The target surface that the binder covers joins helical stretches to part of a strand and the very start of the chain. It is a mixed surface, with acidic side chains and arginines set among leucines and aromatic rings. The target is a RelE/ParE family toxin from a type II toxin-antitoxin system of an unclassified Sphingomonas, and the sequence shown may be one domain of it. In such systems, a partner antitoxin normally holds the toxin in check. The binder is a nanobody of 116 residues. All the structures and binding outcomes below are output from a structure prediction model, not laboratory measurements.

Target sequence: MRLLWETKARNELRAILDYIGDRNVSAAARMEDAIFGTVEMVLRNPFMYRPGRVRGTREAVAHPNYVIVYKADDDTVTILAVLHARQRYP
Starting binder, the first reference: QVQLQESGGGLVQPGGSLRLSCAASGDVGRIFSVGWYRQSPGKQRELVATIYRGGVTSHVYSVKGRFTISRENAKNAWYLQMNSLKPEDTGVYYCHALTRDLLESWGQGTQVTVSS

Structure prediction before any mutation:
Amino acid sequence: MRLLWETKARNELRAILDYIGDRNVSAAARMEDAIFGTVEMVLRNPFMYRPGRVRGTREAVAHPNYVIVYKADDDTVTILAVLHARQRYP
Amino acid sequence: QVQLQESGGGLVQPGGSLRLSCAASGDVGRIFSVGWYRQSPGKQRELVATIYRGGVTSHVYSVKGRFTISRENAKNAWYLQMNSLKPEDTGVYYCHALTRDLLESWGQGTQVTVSS
């Protein structure tokens, strides 16, 4: 599976990790591992996760507080957003 | 930062094989994925294959069954084994790394020429 990150998702990931890291570097490292570990699981099984709120998308819970929104086709996974679990979207 | 150095390119006859190598230095522990791209004369750089930290690989259709991406963790090195080479595989091959902070690094490229 090819992996793409939309600009919005890249910015959201940076903002999340910077916020946590300003307070606790070890917590930011653990969150980074959780998020990228979840991305790897999505690459292995792109269709096992629940549908997202937008048609054609899926959600993978990376951490109780953070959700990855993505879409997948036959050969590509695109990360659309990295959101706090209470954050409204679209 | 991650620095990448490619090697293993050269001239080979149609049907032949080459193995490209990509050696990484710097912040190598943060690498999430390594990919090989190629650029033929007059064309845009295109993805060939990717390998992710967890071992998942992906190959574009035109090289499936002929090319294999792999890695050797002990050496911080990645390889592209290229078999059954065709003239259309000619181009400059680049190693690309994505780190977990989503920064990208590129090597300088290695020339692959498939010609009789």

Residues are numbered sequentially along each chain as shown. On the target, the acids are E32, D33 and E40, the arginines are R2, R10, R14 and R44, and the greasy residues include L3, W5, L13, F36 and L43.

In the starting pose, CDR1 of the binder places R30 in a salt bridge with the target's E32 and F32 against L3, F36 and V39. In CDR2, Y52 hydrogen-bonds to the backbone of M1 and L3 and rests on L3 and L43, while G54, V56 and S58 meet R44 and M1. In CDR3, R100 pairs with D33, and L102 sits among W5, R10, L13 and F36. Framework residue L47 touches R2.

What happens if two greasy contacts are reshaped at once, with Y52W in CDR2 and L102M in CDR3?

Result: Y52W + L102M is predicted to be severely damaging, and the reference stays. In the reference, Y52 reaches the backbone of the target's M1 and L3, and L102 fills a patch around W5 and L13. The model offers no pose it trusts for the candidate, so the new contacts cannot be read. Tryptophan is bulkier than tyrosine and may fit poorly, but the two changes are not separated.

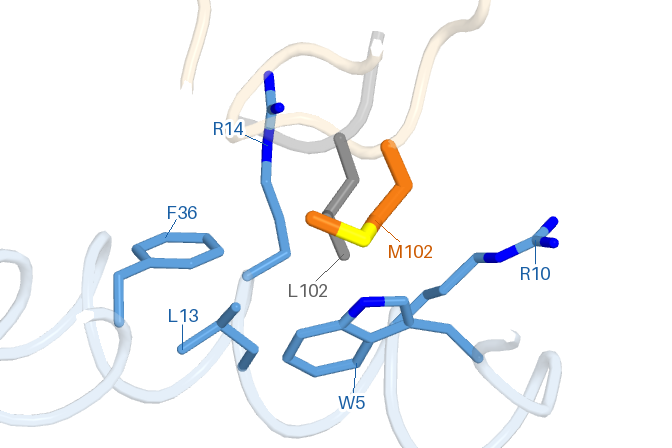
Close-up of L102M, with the old side chain in gray, the new one in orange and the target's W5, R10, L13, R14 and F36 in blue. In every panel, a dashed line is a polar contact in that particular model; some don't hold up in repeat predictions, and the text doesn't count them.

Does CDR2 do better with a smaller polar residue and a slightly larger greasy one, Y52N + V56I?

Result: This candidate underperforms the reference in silico by a wide margin and is dropped. Y52 had both polar and greasy contacts with the target, and V56 lay against R44. No reliable pose replaces them. Asparagine lacks tyrosine's ring, so lost packing on L3 and L43 is a plausible cause, though V56I could also contribute.

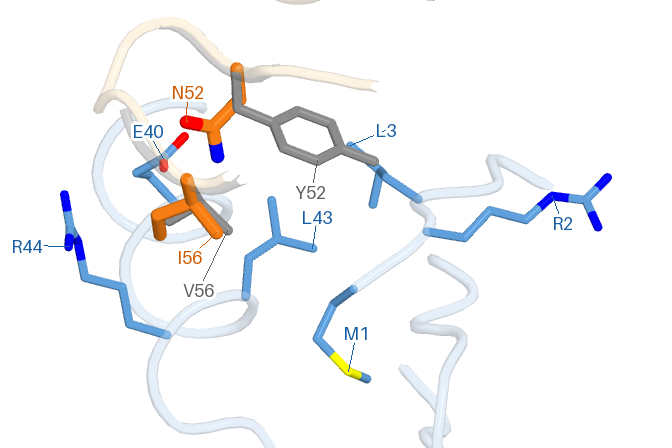
Close-up of Y52N and V56I laid onto the earlier design's pose, near the target's M1, R2, L3, E40, L43 and R44.

In CDR3, how does R100S + L102F fare, trading a charge for a small hydroxyl and a leucine for an aromatic ring?

Result: R100S + L102F is predicted to strengthen binding and becomes the reference. S100 gives up the salt bridge with the target's D33 but hydrogen-bonds to E32. F102 keeps all four of the leucine's neighbors: W5, R10, L13 and F36. Elsewhere, the binder's R53 gains a salt bridge with D33. An aromatic ring plausibly suits this greasy patch, but the pair does not show which change helps.

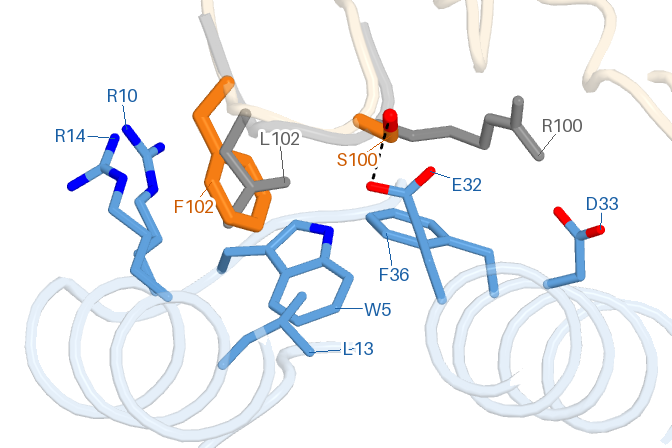
Close-up of L102F and R100S with the target's W5, R10, L13, R14, E32, D33 and F36.

Can CDR2 manage without its tyrosine while CDR3 loses a negative charge, as in Y52V + D101Q?

Result: The candidate is computed to be highly unfavorable, so the reference is unchanged. Y52 was hydrogen-bonded to the backbone of the target's M1 and packed on L3, E40 and L43. V52 keeps only L43. Valine is smaller and cannot form a side-chain hydrogen bond, which probably accounts for part of the loss. At 101, both the old and the new residue make only marginal contact with R14.

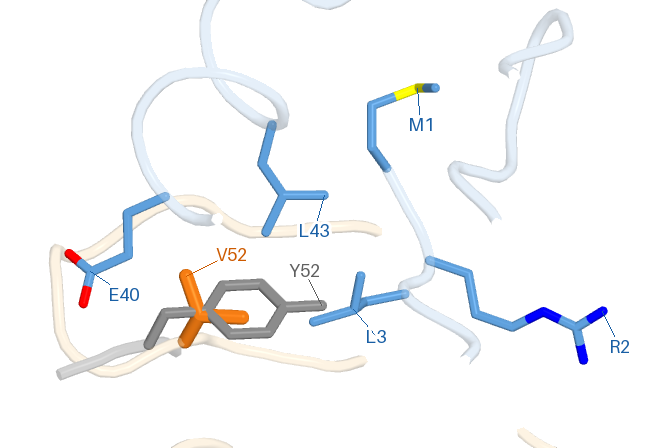
Close-up of Y52V with the target's M1, R2, L3, E40 and L43.

What if CDR2 gains a little grease and an acid together, through V56I + S58D?

Result: V56I + S58D is predicted to weaken binding, and the reference holds. The contacts do not explain this neatly. I56 actually touches more of the target than V56 did, adding E40 and L43 to R44. D58 keeps the hydrogen bond to the backbone of M1 but loses the packing on that residue. More contact does not guarantee a better prediction.

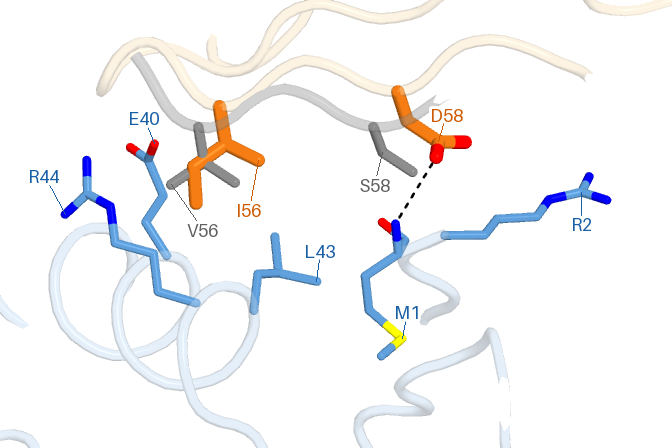
Close-up of V56I and S58D with the target's M1, R2, E40, L43 and R44.

With F102 in place, is there room for a longer polar side chain in CDR2 and a restored arginine in CDR3, G54Q + S100R?

Result: Yes, in silico: this candidate outperforms the reference and replaces it. Q54 keeps the backbone hydrogen bonds that G54 made to the target's E40 and R44, and its side chain now also packs on E40. R100 forms salt bridges with both E32 and D33 while still covering F36. Positive charge facing two acids is a likely benefit, though Q54 may share the credit. The binder's D101 now lies near E32, a pairing of like charges.

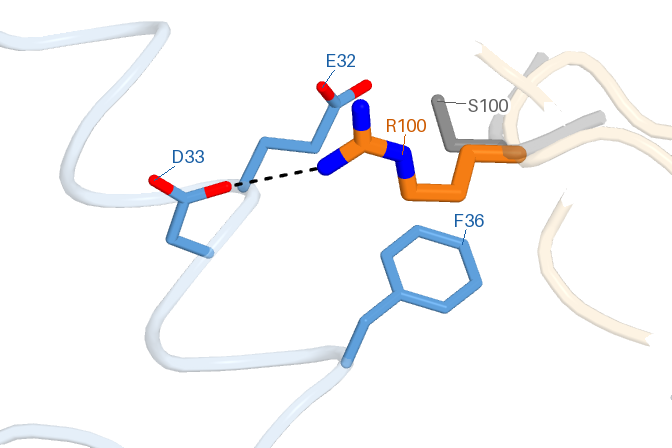
Close-up of S100R with the target's E32, D33 and F36.

Would an aromatic ring beside a polar amide, Q54Y + V56N, suit the same loop?

Result: Q54Y + V56N is predicted to diminish binding drastically, so Q54 and V56 remain. In the reference, Q54 lies along the target's E40 and V56 against R44. The model settles on no dependable arrangement for the new pair. Asparagine gives up valine's greasy surface, a possible cause, but Y54 could be equally responsible.

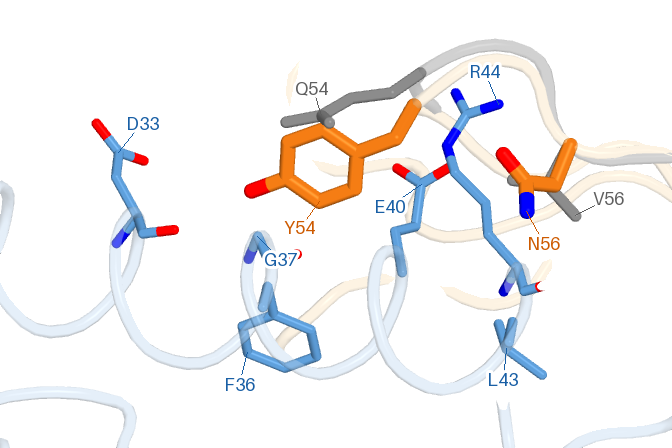
Close-up of Q54Y and V56N laid onto the earlier design's pose, near the target's D33, F36, G37, E40, L43 and R44.

What follows from shrinking the CDR2 tyrosine and trimming a CDR3 leucine, Y52S + L98V?

Result: Y52S + L98V is computed to be favorable and is carried forward as the reference. Y52 loses its hold on the target's M1, L3 and L43, while S52 makes a hydrogen bond to E40. Around it, F32 now reaches W5, V56 touches M1, and T57 pairs backbone to backbone with M1, though S58 loses its own hydrogen bond to M1. A small side chain may let the neighboring residues settle closer. Position 98 has no steady target contact before or after, so the contacts reveal no role for L98V.

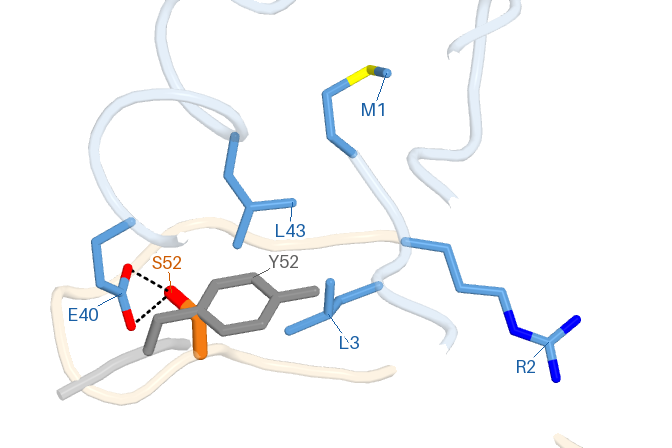
Close-up of Y52S with the target's M1, R2, L3, E40 and L43.

Does tyrosine work at 52 after all if its neighbor turns greasy, S52Y + Q54L?

Result: This candidate is predicted to be damaging, though not among the most severe cases, and S52 and Q54 stay. Y52 recovers its old contacts with the target's M1, L3, E40 and L43, and L54 keeps those of Q54. Yet F32 loses W5, L47 loses R2, and R53 loses its backbone hydrogen bond to E40. The tyrosine's bulk may cost more around it than it earns, but Q54L is a second suspect.

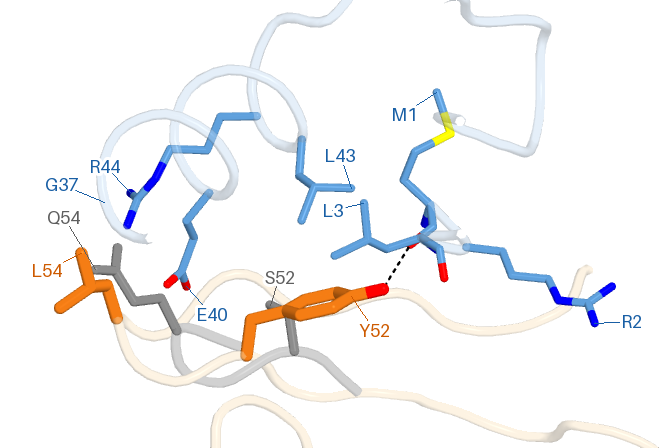
Close-up of S52Y and Q54L with the target's M1, R2, L3, G37, E40, L43 and R44.

How does the interface take two tyrosines, T57Y in CDR2 and F102Y in CDR3?

Result: T57Y + F102Y is predicted to weaken binding severely, and the reference stands. T57 pairs with the target's M1 through its backbone, and F102 packs on W5, R10 and L13. No trustworthy pose shows what becomes of either. F102Y adds a hydroxyl to a ring in a largely greasy patch, a plausible penalty, but T57Y is not excluded.

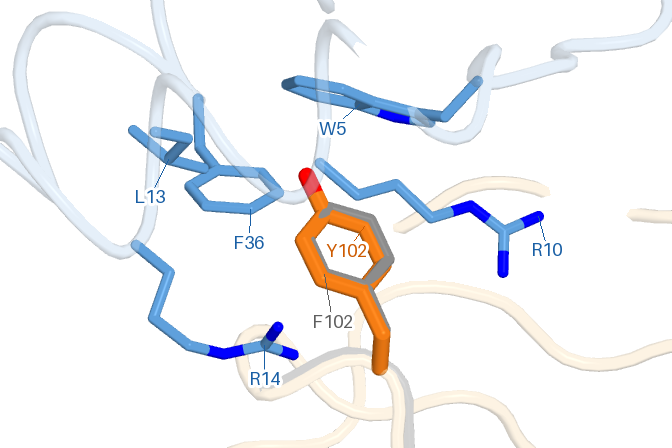
Close-up of F102Y laid onto the earlier design's pose, near the target's W5, R10, L13, R14 and F36.

Is F102Y any better with a different partner, S52I?

Result: S52I + F102Y is computed to be very unfavorable, and neither change is kept. Isoleucine cannot make the side-chain hydrogen bond that S52 makes to the target's E40. F102Y has now failed with two partners, which adds to the suspicion against it without proving it, since S52I could be enough by itself. The model again commits to no pose.

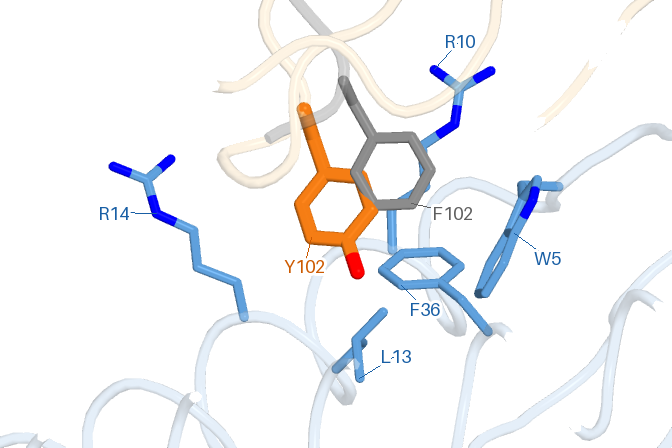
Close-up of F102Y with the target's W5, R10, L13, R14 and F36.

What if one arginine is removed and another softened to lysine, R30G + R53K?

Result: The candidate falls far below the reference in silico and is set aside. The binder's R30 forms a salt bridge with the target's E32, and glycine has no side chain to replace it. That is the likelier cause. R53K keeps the positive charge, and R53 hydrogen-bonds to E40 through its backbone, but a contribution from this change cannot be ruled out.

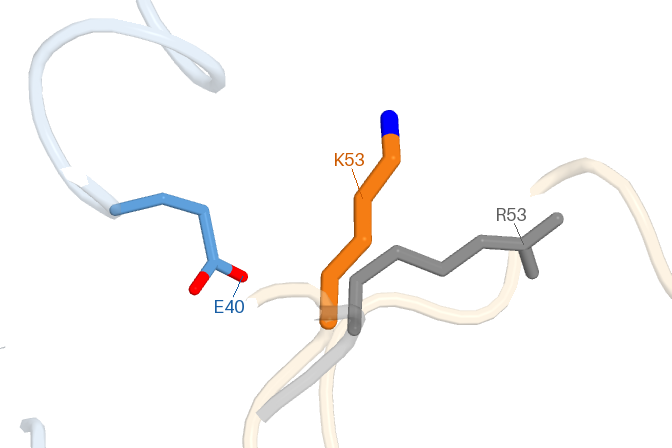
Close-up of R53K laid onto the earlier design's pose, near the target's E40.

Could another small polar residue replace S52 while S58 loses its hydroxyl, S52N + S58A?

Result: S52N + S58A is predicted to be heavily damaging, so both serines remain. S52 hydrogen-bonds to the target's E40, and S58 rests on R2. Asparagine can also hydrogen-bond, so polarity alone does not secure position 52; its larger size may matter. With no confident placement and two changes, the cause stays open.

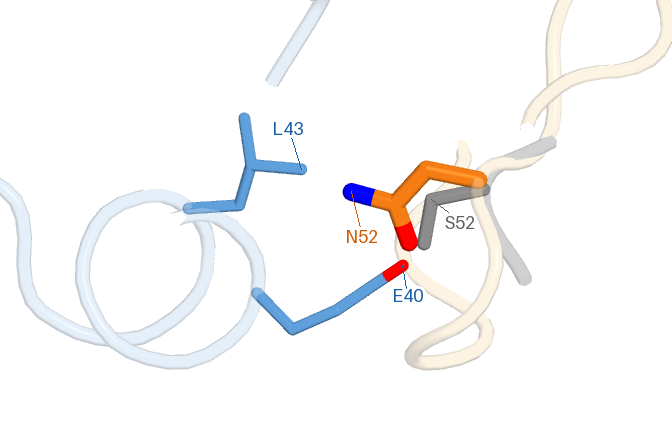
Close-up of S52N laid onto the earlier design's pose, near the target's E40 and L43.

The binder's D101 sits near the target's E32, acid beside acid. Does removing that charge help, in T57N + D101Y?

Result: T57N + D101Y is predicted to diminish binding sharply, and the reference is kept. D101 also hydrogen-bonds through its backbone to the target's R14, whose positive charge may help offset the nearby E32. Tyrosine removes the negative charge and adds bulk. T57N could also be to blame, and no firm pose decides between them.

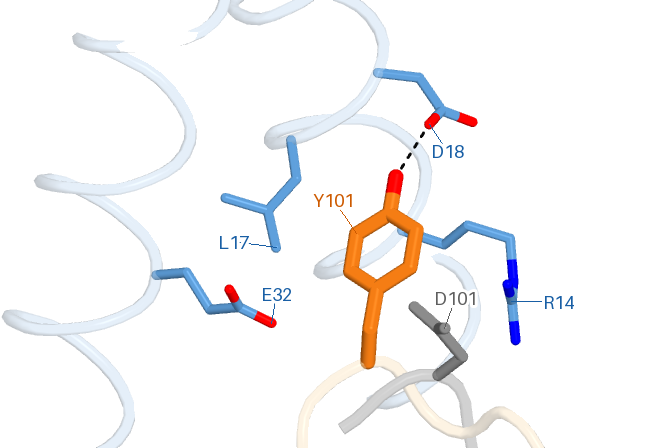
Close-up of D101Y with the target's R14, L17, D18 and E32.

How much depends on the ring at 102? Consider S58T + F102S.

Result: S58T + F102S is computed to be strongly unfavorable, leaving the reference in place. F102 covers the target's W5, R10 and L13, whereas serine is small and polar and can fill little of that space. This is the natural suspect, although S58T also alters the residue lying on R2. The new contacts cannot be read with confidence.

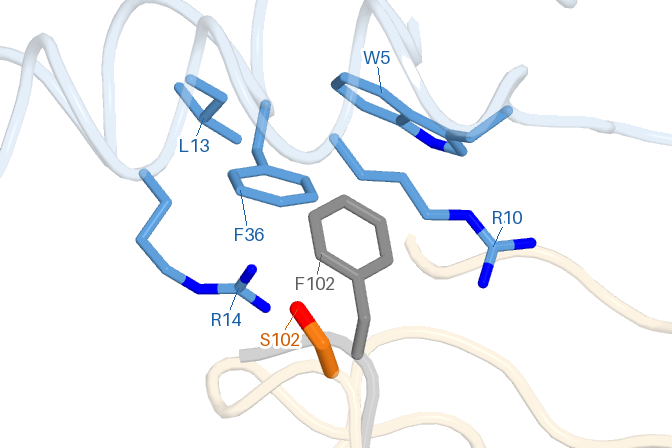
Close-up of F102S laid onto the earlier design's pose, near the target's W5, R10, L13, R14 and F36.

The starting design carried leucine at 102. Can it return, alongside a greasy residue at 57, in T57I + F102L?

Result: The pair is predicted to be extremely damaging and is not adopted. Leucine is greasy but lacks the ring that F102 sets against W5, R10 and L13. T57I replaces a polar side chain with a greasy one next to the backbone pairing with M1. Either could be at fault, and the model gives no settled pose.

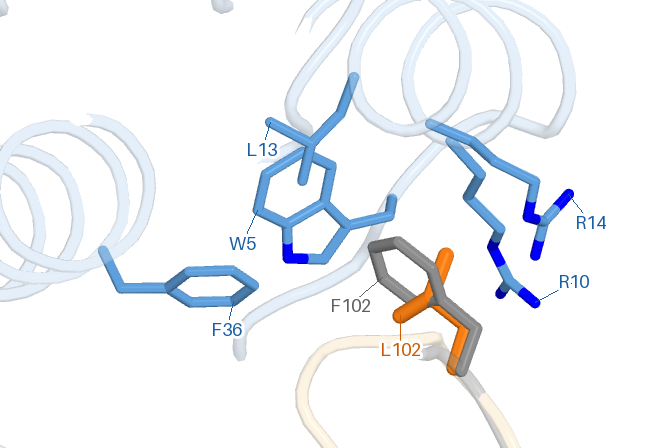
Close-up of F102L laid onto the earlier design's pose, near the target's W5, R10, L13, R14 and F36.

If a ring is useful at 102, is a larger one better, as in T57L + F102W?

Result: T57L + F102W badly underperforms the reference in silico, and F102 stays. Tryptophan is aromatic and mostly greasy, but bigger than phenylalanine, so limited room is a reasonable inference. T57L may also contribute, and no reliable contacts are available to settle it.

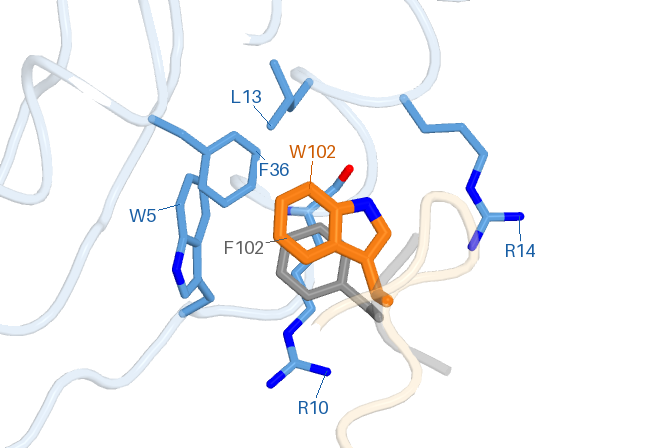
Close-up of F102W with the target's W5, R10, L13, R14 and F36.

The overall best design is therefore the reference set by Y52S + L98V. It differs from the starting binder by Y52S, G54Q, L98V and L102F, with R100 back to its original identity, and it is predicted to bind far more strongly than the start.

Final binder: QVQLQESGGGLVQPGGSLRLSCAASGDVGRIFSVGWYRQSPGKQRELVATISRQGVTSHVYSVKGRFTISRENAKNAWYLQMNSLKPEDTGVYYCHAVTRDFLESWGQGTQVTVSS

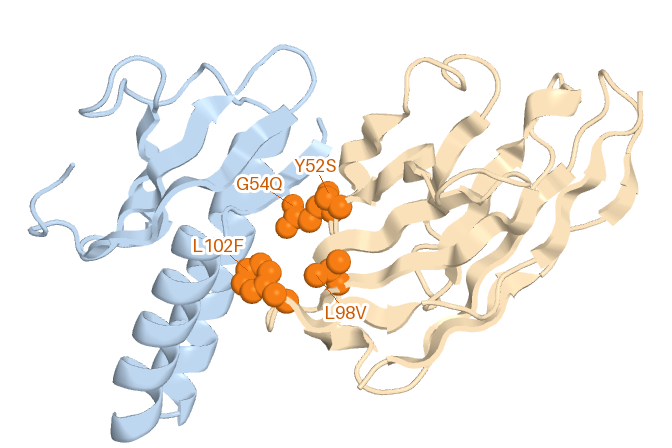
The whole final complex, with the target in pale blue, the binder in pale orange and the side chains that differ from the start as orange spheres.

What does this target want from a binder? The predictions favor positive charge facing the acids E32 and D33, supplied by R30 and R100. Serine at 100 was also accepted in one winning pair, so arginine is favored there rather than strictly required. Against W5, R10 and L13, they favor phenylalanine at 102. Tyrosine, serine, leucine and tryptophan all failed in its place, though always with a second change.

In CDR2, the modelled contacts favor a small serine at 52, hydrogen-bonded to E40, and glutamine at 54 alongside the same acid. Asparagine, valine and isoleucine at 52 all belonged to failing pairs, so neither polarity nor grease is enough there. Valine at 56, threonine at 57 and serine at 58 are best left alone, since every pair that altered them lost. D101 also looks worth keeping despite its acidic neighbor, as both pairs that replaced it did badly.

The main things to avoid are losing R30's charge, putting a polar or oversized residue at 102, and judging a change by its number of contacts. Because every candidate combined two changes, these remain computed preferences, and single changes would be the clearest way to test them.